Fitting a minibinder to a charged sheet

A sheet that mixes acidic and basic side chains with small nonpolar ones poses a chemical problem: a binder must cover the greasy patches without stranding charges away from water. Here the sheet belongs to a DUF2796 domain-containing protein from Betaproteobacteria. Every structure and binding effect described is a computed prediction, not a measurement.

Target sequence: MKYLAVASLASLAACAWLAPPSAVAQGKPHQHGVVKVDVAVEGGQLTVALEAPLDSVVGFERAPRTDAERRTATEALARAREAATLFKPDAAAQCTVAGVEVQAPVLEAGAKDPKGGHAEMEAVYRFQCAQPQQLKNLQVGLFDAFKRIQRIEVQVAAAKGQSKTSLKRPASTVPLQR

Starting binder: DREEARRELLAFFEENAEALRAAGDPEAEEELRRFRAKFRATGSPNEFDVFRFFRKNPGYSGLLLGFLRRDQLLEA

Computed backbone of the complex, before any changes:
């Protein structure tokens, strides 16, 4: 009996590095005008992930129905792919765009309207930085690119820890270090 | 070696799934096991899945950074 208890305690100790689920609720409400940005700094890579309600990007949350709406969608997706315009790390960090992926399935040709009336655009932007120790701030160009965005909720994850920043128009600076 | 890097990423997912089970978070464990299965089947990591996981589970930033570190090695 005594030896089994010791083995159980050792197993529990292996989990100490994981934070328990915090007060952050799963399935947070879809809020028009509010977008989420996650920033990760790992080694020489800065990775930015965007999740935006489709309404905040194009002004509707369904498949486009008119030529004007299709043009709006095409232009919005083109703007969403301009990584260096949307996200500007400190010039001293010497970052270059290494990858961009944008997904908005409801805007694709032949798409059906989403059940429940909600749709998102998601994107991931990768930057390679020659001087990552110089990453102190990130300038965000989302308010200029998408006039329907009113607030940006930012999470930053880096080796030294994580932080949260809420940007309200016209604020554009995200601290990457404490 | 790419095969070694792939094995390391699979091990990373398994270790974290076991830790989530031990911490009593079965929803996060199940989601992470789905990522591992998808990666095993396709051979390609999916950053969208990991960032969606992080948005739902912001307390697990170490998992996000560990994934990105290993994903960088796989691409190198």
């Amino acid at each position: 009996m005594k030896y089994l208890a010791v083995a159980s305690l050792a197993s529990l100790a292996a989990c100490a590095w994981l934070a328990p689920p915090s007060a952050v609720a799963q399935g947070k409400p879809h809020q028009h005008g509010v977008v989420k940005v996650d920033v990760a700094v790992e080694g020489g890579q800065l990775t930015v992930a965007l999740e935006a309600p489709l309404d905040s990007v194009v002004g509707f949350e369904r498949a486009p129905r008119t030529d004007a709406e299709r043009r709006t969608a095409t232009e919005a997706l083109a703007r969403a792919r301009e990584a260096a315009t949307l996200f500007k790390p400190d010039a001293a960090a010497q970052c270059t765009v290494a990858g961009v992926e944008v997904q908005a399935p409801v805007l694709e040709a032949g798409a059906k309207d989403p059940k429940g009336g909600h749709a998102e655009m998601e994107a991931v932007y990768r930057f390679q930085c020659a001087q990552p120790q110089q990453l102190k701030n990130l300038q965000v160009g989302l308010f200029d690119a998408f006039k329907r965005i009113q607030r940006i909720e930012v999470q930053v994850a880096a080796a030294k820890g994580q932080s949260k920043t809420s940007l309200k128009r016209p604020a554009s600076t995200v601290p990457l270090q404490r | 070696d790419r095969e070694e890097a792939r094995r390391e990423l699979l091990a990373f997912f398994e270790e974290n799934a076991e830790a989530l089970r031990a911490a009593g978070d079965p929803e996060a464990e199940e989601e992470l096991r789905r990522f591992r299965a998808k990666f095993r089947a396709t051979g390609s990591p999916n950053e969208f899945d990991v960032f969606r996981f992080f948005r739902k589970n912001p307390g697990y930033s170490g998992l996000l950074l560990g994934f990105l570190r290993r994903d960088q090695l796989l691409e190198a």

The 76-residue binder meets the sheet mainly through helices 3 and 4. Each trial makes replacements in the parent sequence, meaning the best binder so far.

1. Does Gly59Gln+Gly62Gln+Glu75Ala enhance affinity over the parent sequence? Prediction: yes, and all three carry forward. Ala75 gives up a salt bridge to target Arg126, Gln62 grazes target Ala158 and Ala159, and Gln59 makes no lasting contact. Binder Arg55 also reaches target Lys36. Removing a flexible glycine may steady helix 4, but no single replacement can be credited.

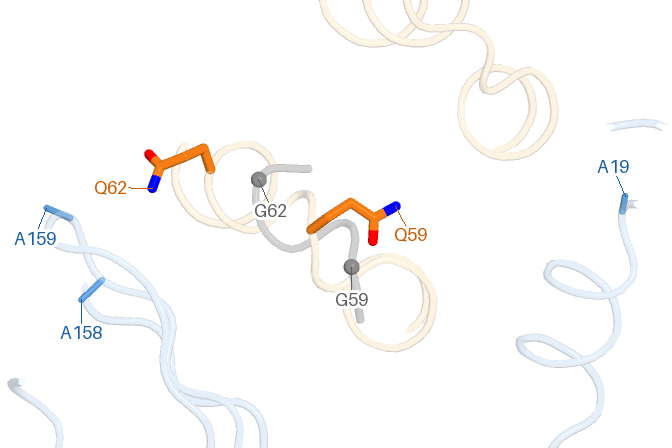
Gly62Gln and Gly59Gln with target Ala19, Ala158 and Ala159; old side chains are gray, new ones orange and target residues blue. In every panel, a dashed line is a polar contact in that particular model; the text goes by what most predictions agree on, which may be fewer bonds.

2. Should Phe54Trp+Ser61Gly+Asp71Ala be considered a downgrade? Prediction: no, essentially a lateral move, so the parent sequence stays. In helix 3, the larger Trp54 ring keeps target Asp38 and adds Gln155, Val156 and Ala157. Gly61 hydrogen-bonds to target Gln162 through its backbone, and position 71 remains out of contact. The binder shifts, and packing lost by its Phe51 and Leu68 may offset the gain.

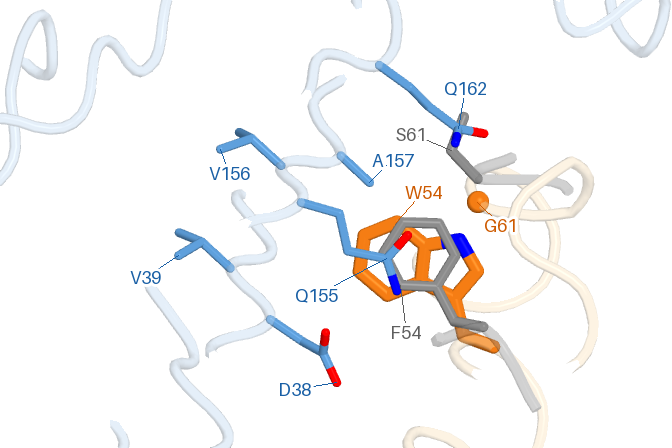
Phe54Trp and Ser61Gly with target Asp38, Gln155, Val156, Ala157 and Gln162.

3. In which direction does Pro58Asn+Asp71Tyr push binding? Prediction: sharply downward. Loop position 58 keeps its backbone hydrogen bond to target Gln162, while Tyr71 only brushes target Arg126. These contacts do not explain the drop.

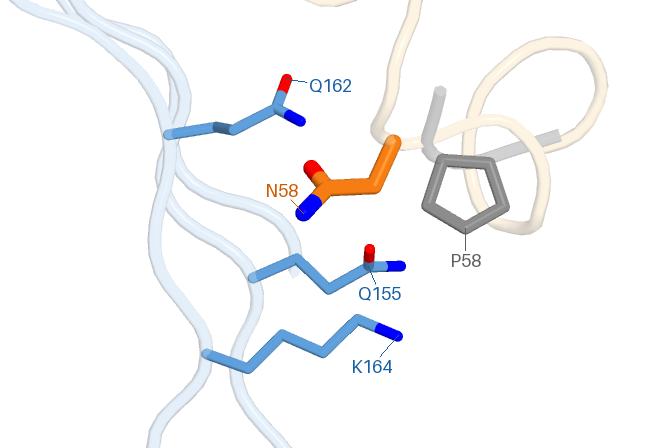
Pro58Asn with target Gln155, Gln162 and Lys164.

4. Is Pro58Asn+Arg69His bad news for binding? Prediction: yes, binding suffers badly. Shorter and mostly uncharged, His69 touches target Glu42 without arginine's salt bridge. The binder moves, and its Arg55 loses a salt bridge to target Glu51. Asn58 again keeps its backbone bond, so any cost there may reflect the loss of proline's rigidity.

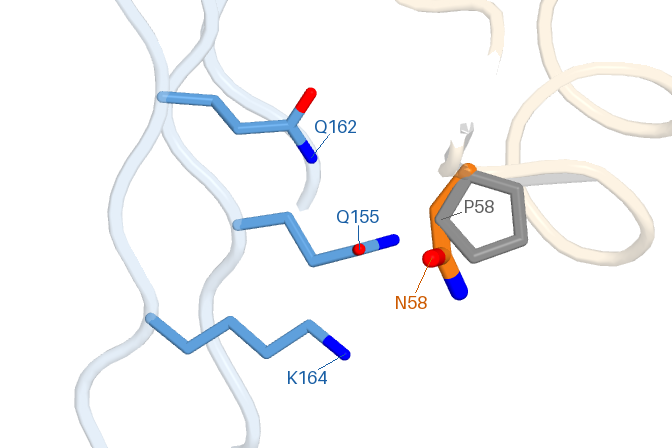
Pro58Asn with target Gln155, Gln162 and Lys164.

5. Does Arg52Tyr+Leu64Met+Gln72Tyr reduce binding? Prediction: yes, greatly. Tyr52 forfeits the salt bridge to target Glu122, and Met64 loses leucine's faint contact with target Ala40 and Ala157. Tyr72 still lies against target Gln45 but drops the hydrogen bond to the Glu42 backbone. As the binder shifts, its Pro58 also lets go of target Gln162, so polar anchors vanish at several points.

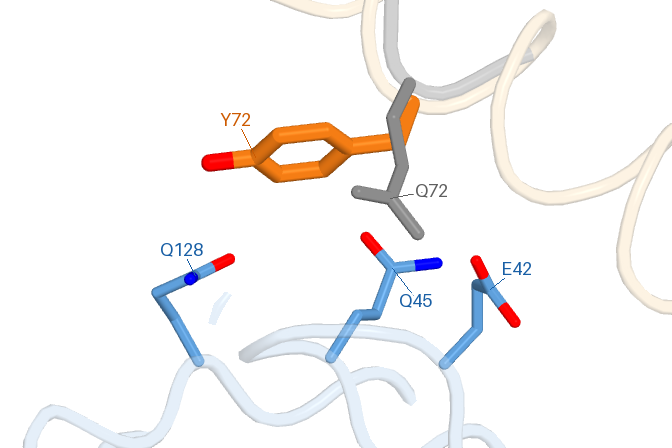
Gln72Tyr with target Glu42, Gln45 and Gln128.

6. Does Glu27Ser+Leu64Tyr+Arg69His enhance affinity? Prediction: no, it is greatly diminished, and no reliable binding arrangement emerges. In the parent sequence, Glu27 sits in helix 2, off the interface. Crowding by Tyr64 or removal of the Arg69 bridge to target Glu42 are plausible causes.

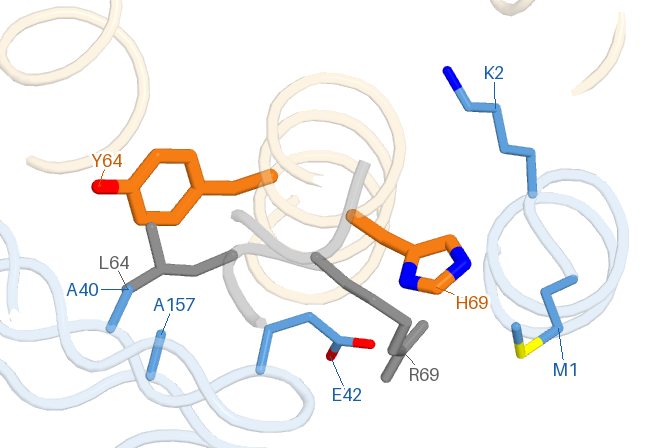
Arg69His and Leu64Tyr with target Ala40, Glu42 and Ala157.

7. Should Glu47Trp+Gln62Pro+Leu64Pro count as a downgrade? Prediction: yes, a severe one, with the binder's placement uncertain. Trp47 cannot reproduce glutamate's salt bridge to target Arg126. Proline also lacks the amide hydrogen a helix needs, so two of them may distort helix 4.

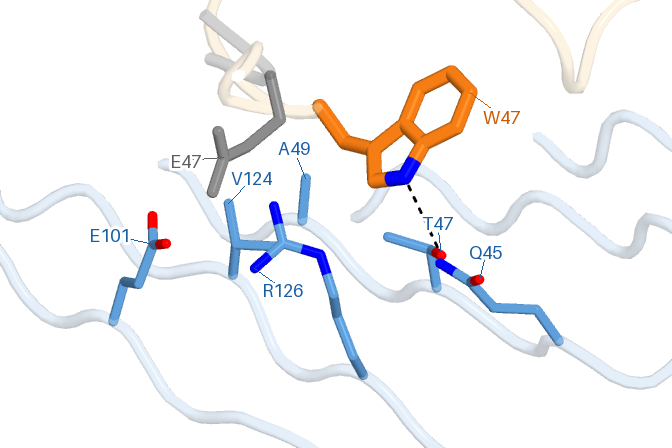
Glu47Trp with target Thr47, Glu101, Val124 and Arg126.

8. Which way does Glu27Lys+Glu47Gln push binding? Prediction: downward. Position 27 stays clear of the target. Gln47 still rests on target Val124 but loses the Arg126 salt bridge, and binder Leu68 leaves target Thr47. The neutral amide seems to surrender an attraction and offer nothing in exchange.

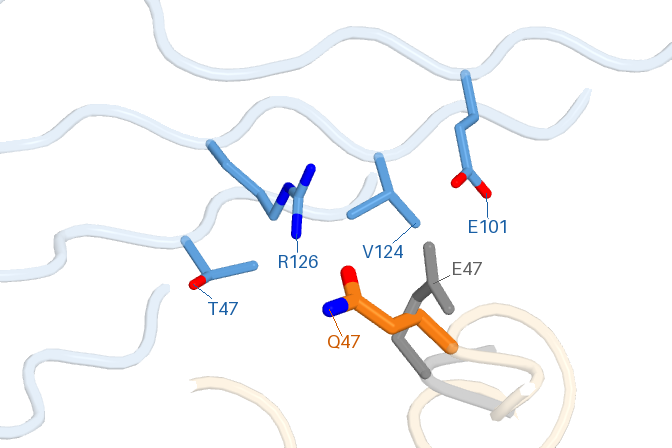
Glu47Gln with target Thr47, Glu101, Val124 and Arg126.

9. Is Gln62Leu+Arg69Met+Asp71Asn bad news for binding? Prediction: yes, very bad, and the model cannot place the binder with confidence. In the parent sequence, Gln62 makes only glancing contact and Asp71 none that persists. Suspicion therefore falls on Met69, which is long like arginine but has no charge for target Glu42.

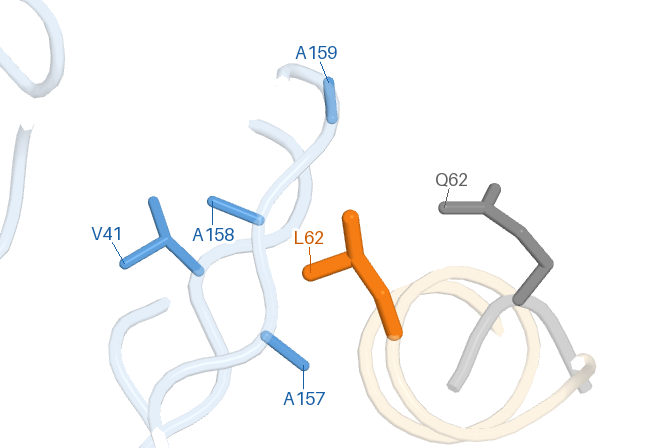
Gln62Leu, with the variant overlaid on the parent's pose, beside target Val41, Ala157, Ala158 and Ala159.

10. Does Arg52His+Leu64Val reduce binding? Prediction: yes, it does. His52 touches and hydrogen-bonds to target Glu122, probably a weaker link than arginine's salt bridge. The smaller Val64 falls out of contact, and the shifted binder loses its Ser61 hydrogen bond to target Gln162.

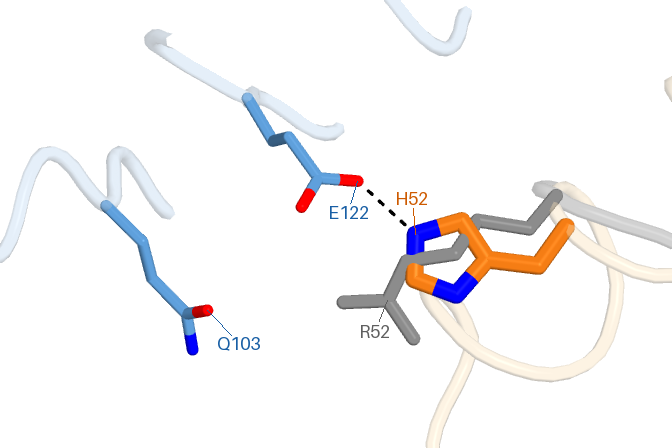
Arg52His with target Gln103 and Glu122.

11. Does Phe54Ile+Arg69Met+Gln72Arg enhance affinity? Prediction: no, it falls steeply, leaving no trustworthy complex to inspect. The replacements remove the ring on target Asp38 and both side chains that make polar bonds to target Glu42. Any of these losses could contribute.

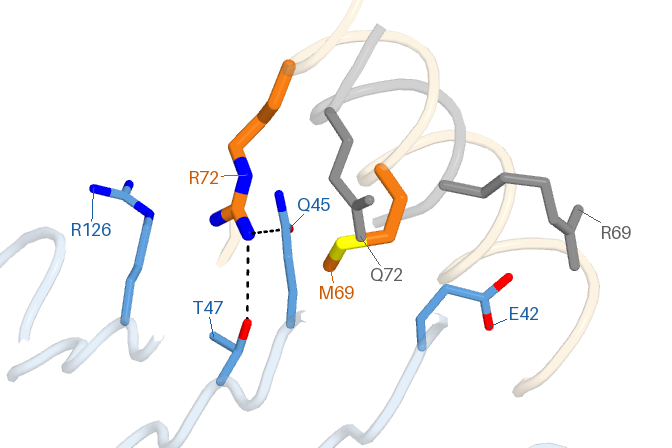
Gln72Arg and Arg69Met with target Glu42, Gln45, Thr47 and Arg126.

12. Should Glu27Ser+Phe48Thr+Pro58Ser be considered a downgrade? Prediction: yes, a large one. Phe48 spreads across target Glu101, Gln103, Glu122, Ala123 and Val124, whereas little Thr48 reaches only Glu122. Ser27 makes no contact, and Ser58 retains the backbone bond to target Gln162. Lost aromatic coverage is a likely cause, though losing proline may also matter.

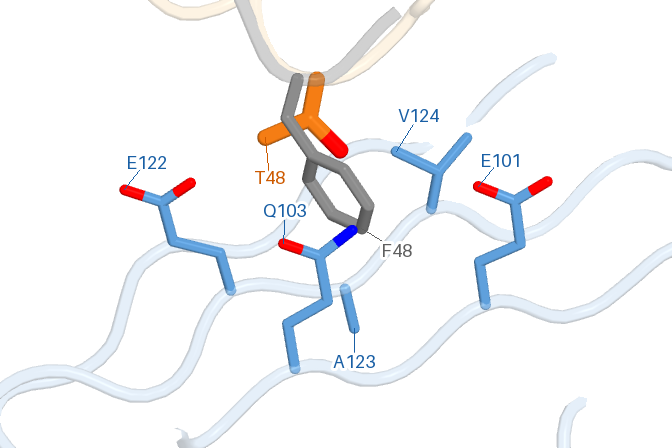
Phe48Thr with target Glu101, Gln103, Glu122, Ala123 and Val124.

13. In which direction does Val50Met+Gln72Glu push binding? Prediction: nowhere much, and the parent sequence stands. Position 50 stays off the interface. Glu72 remains against target Gln45 and trades the hydrogen bond to the Glu42 backbone for one to target Gln128, apparently an even exchange.

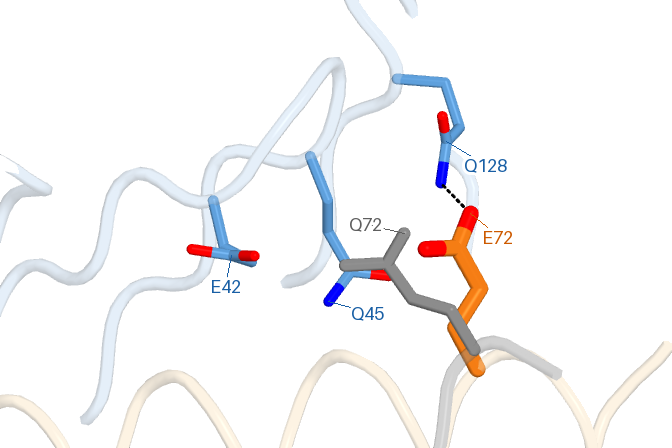
Gln72Glu with target Glu42, Gln45 and Gln128.

14. Is Glu47Leu+Phe54Trp bad news for binding? Prediction: no, binding rises, and this becomes the parent sequence. Leu47 gives up the salt bridge but packs against both Val124 and Arg126 of the target. The binder shifts, and its Asp71 takes over the pairing with Arg126. Trp54 again extends from target Asp38 to Gln155, Val156 and Ala157. Broader packing with the charge still satisfied may explain the gain, though neither replacement is tested alone.

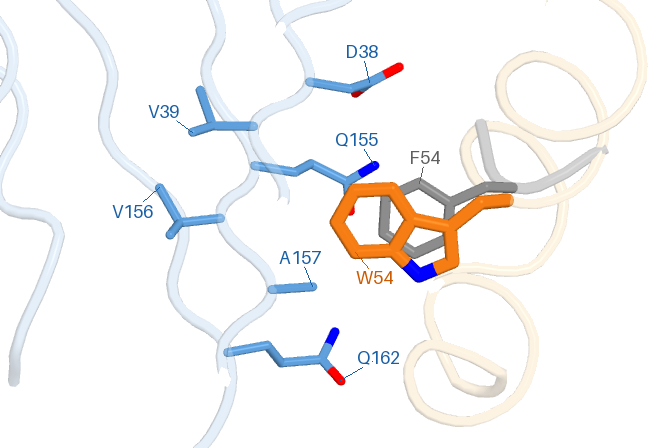
Phe54Trp with target Asp38, Val39, Gln155, Val156 and Ala157.

15. Does Phe67Met+Gln72Ala reduce binding? Prediction: yes, it weakens. Ala72 cannot hydrogen-bond to the backbone of target Glu42 and scarcely reaches Gln45, and the binder shifts. Position 67 has no stable target contact either way, so any effect there is presumably indirect.

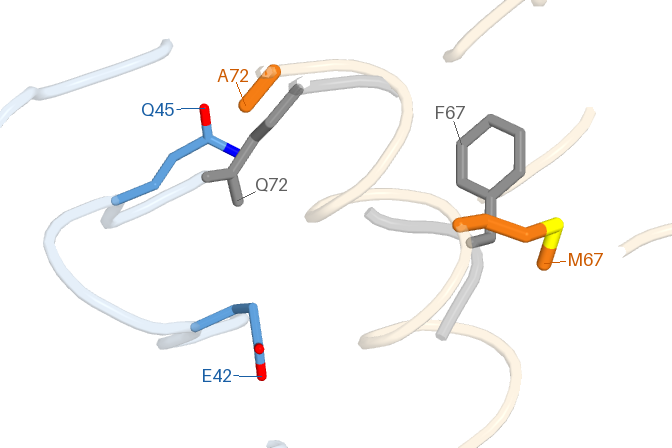
Gln72Ala and Phe67Met with target Glu42 and Gln45.

16. Does Ala75Asp+Ala76Gln enhance affinity? Prediction: no, it is comparable, so neither is kept. The binder shifts and Asp75 forms a salt bridge to target Arg126, while terminal Gln76 stays free. That arginine already pairs with binder Asp71 in the parent sequence, so another acid may add little.

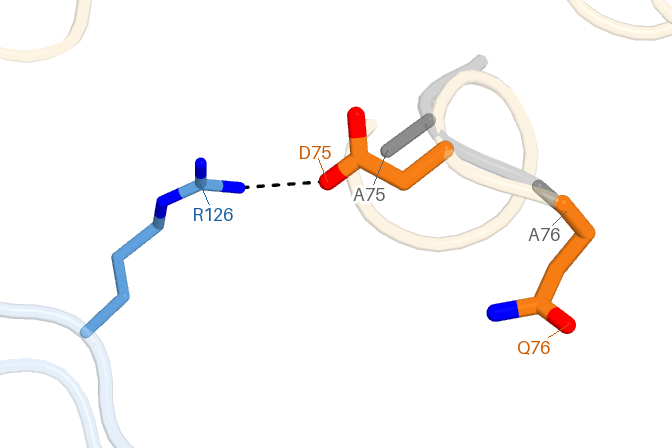
Ala75Asp and Ala76Gln with target Arg126.

The best design comes from trial 14 and carries Glu47Leu+Phe54Trp+Gly59Gln+Gly62Gln+Glu75Ala. It is predicted to bind far better than the starting binder, with a confidently modelled interface.

Final binder: DREEARRELLAFFEENAEALRAAGDPEAEEELRRFRAKFRATGSPNLFDVFRFWRKNPQYSQLLLGFLRRDQLLAA

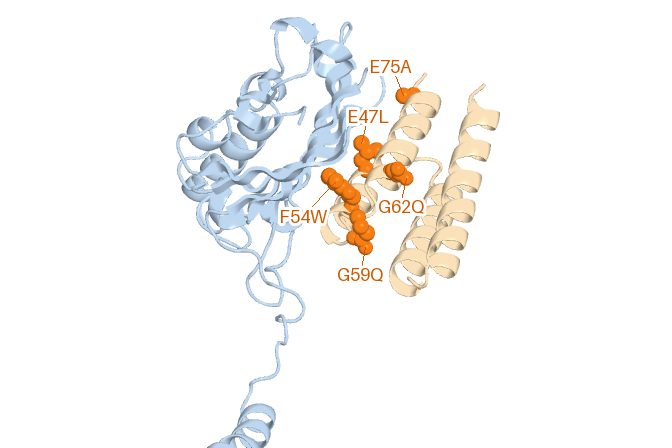
The final complex, with the target pale blue, the binder pale orange and side chains that differ from the start as orange spheres.

What does this target want? The predictions favor broad nonpolar side chains on helix 3: Phe48 over the target's Glu101 to Val124 patch, Phe51 over its Asp38, Ala40, Thr47 and Ala49, and Leu47 together with Trp54 on the flanks. On helix 4, Leu65 and Leu68 pack around target Glu42.

They also favor matched charges: binder Arg52 with target Glu122, Arg55 with Asp38 and Glu51, Arg69 with Glu42, and Asp71 with Arg126. Binder Pro58 and Ser61 hold target Gln162, and position 72 suits a hydrogen-bonding glutamine or glutamate.

The modelled losses argue against shrinking Phe48, replacing Arg52, Arg69, Pro58 or Leu64, or putting prolines into helix 4. Because every trial combines replacements, these preferences for individual positions remain inferences.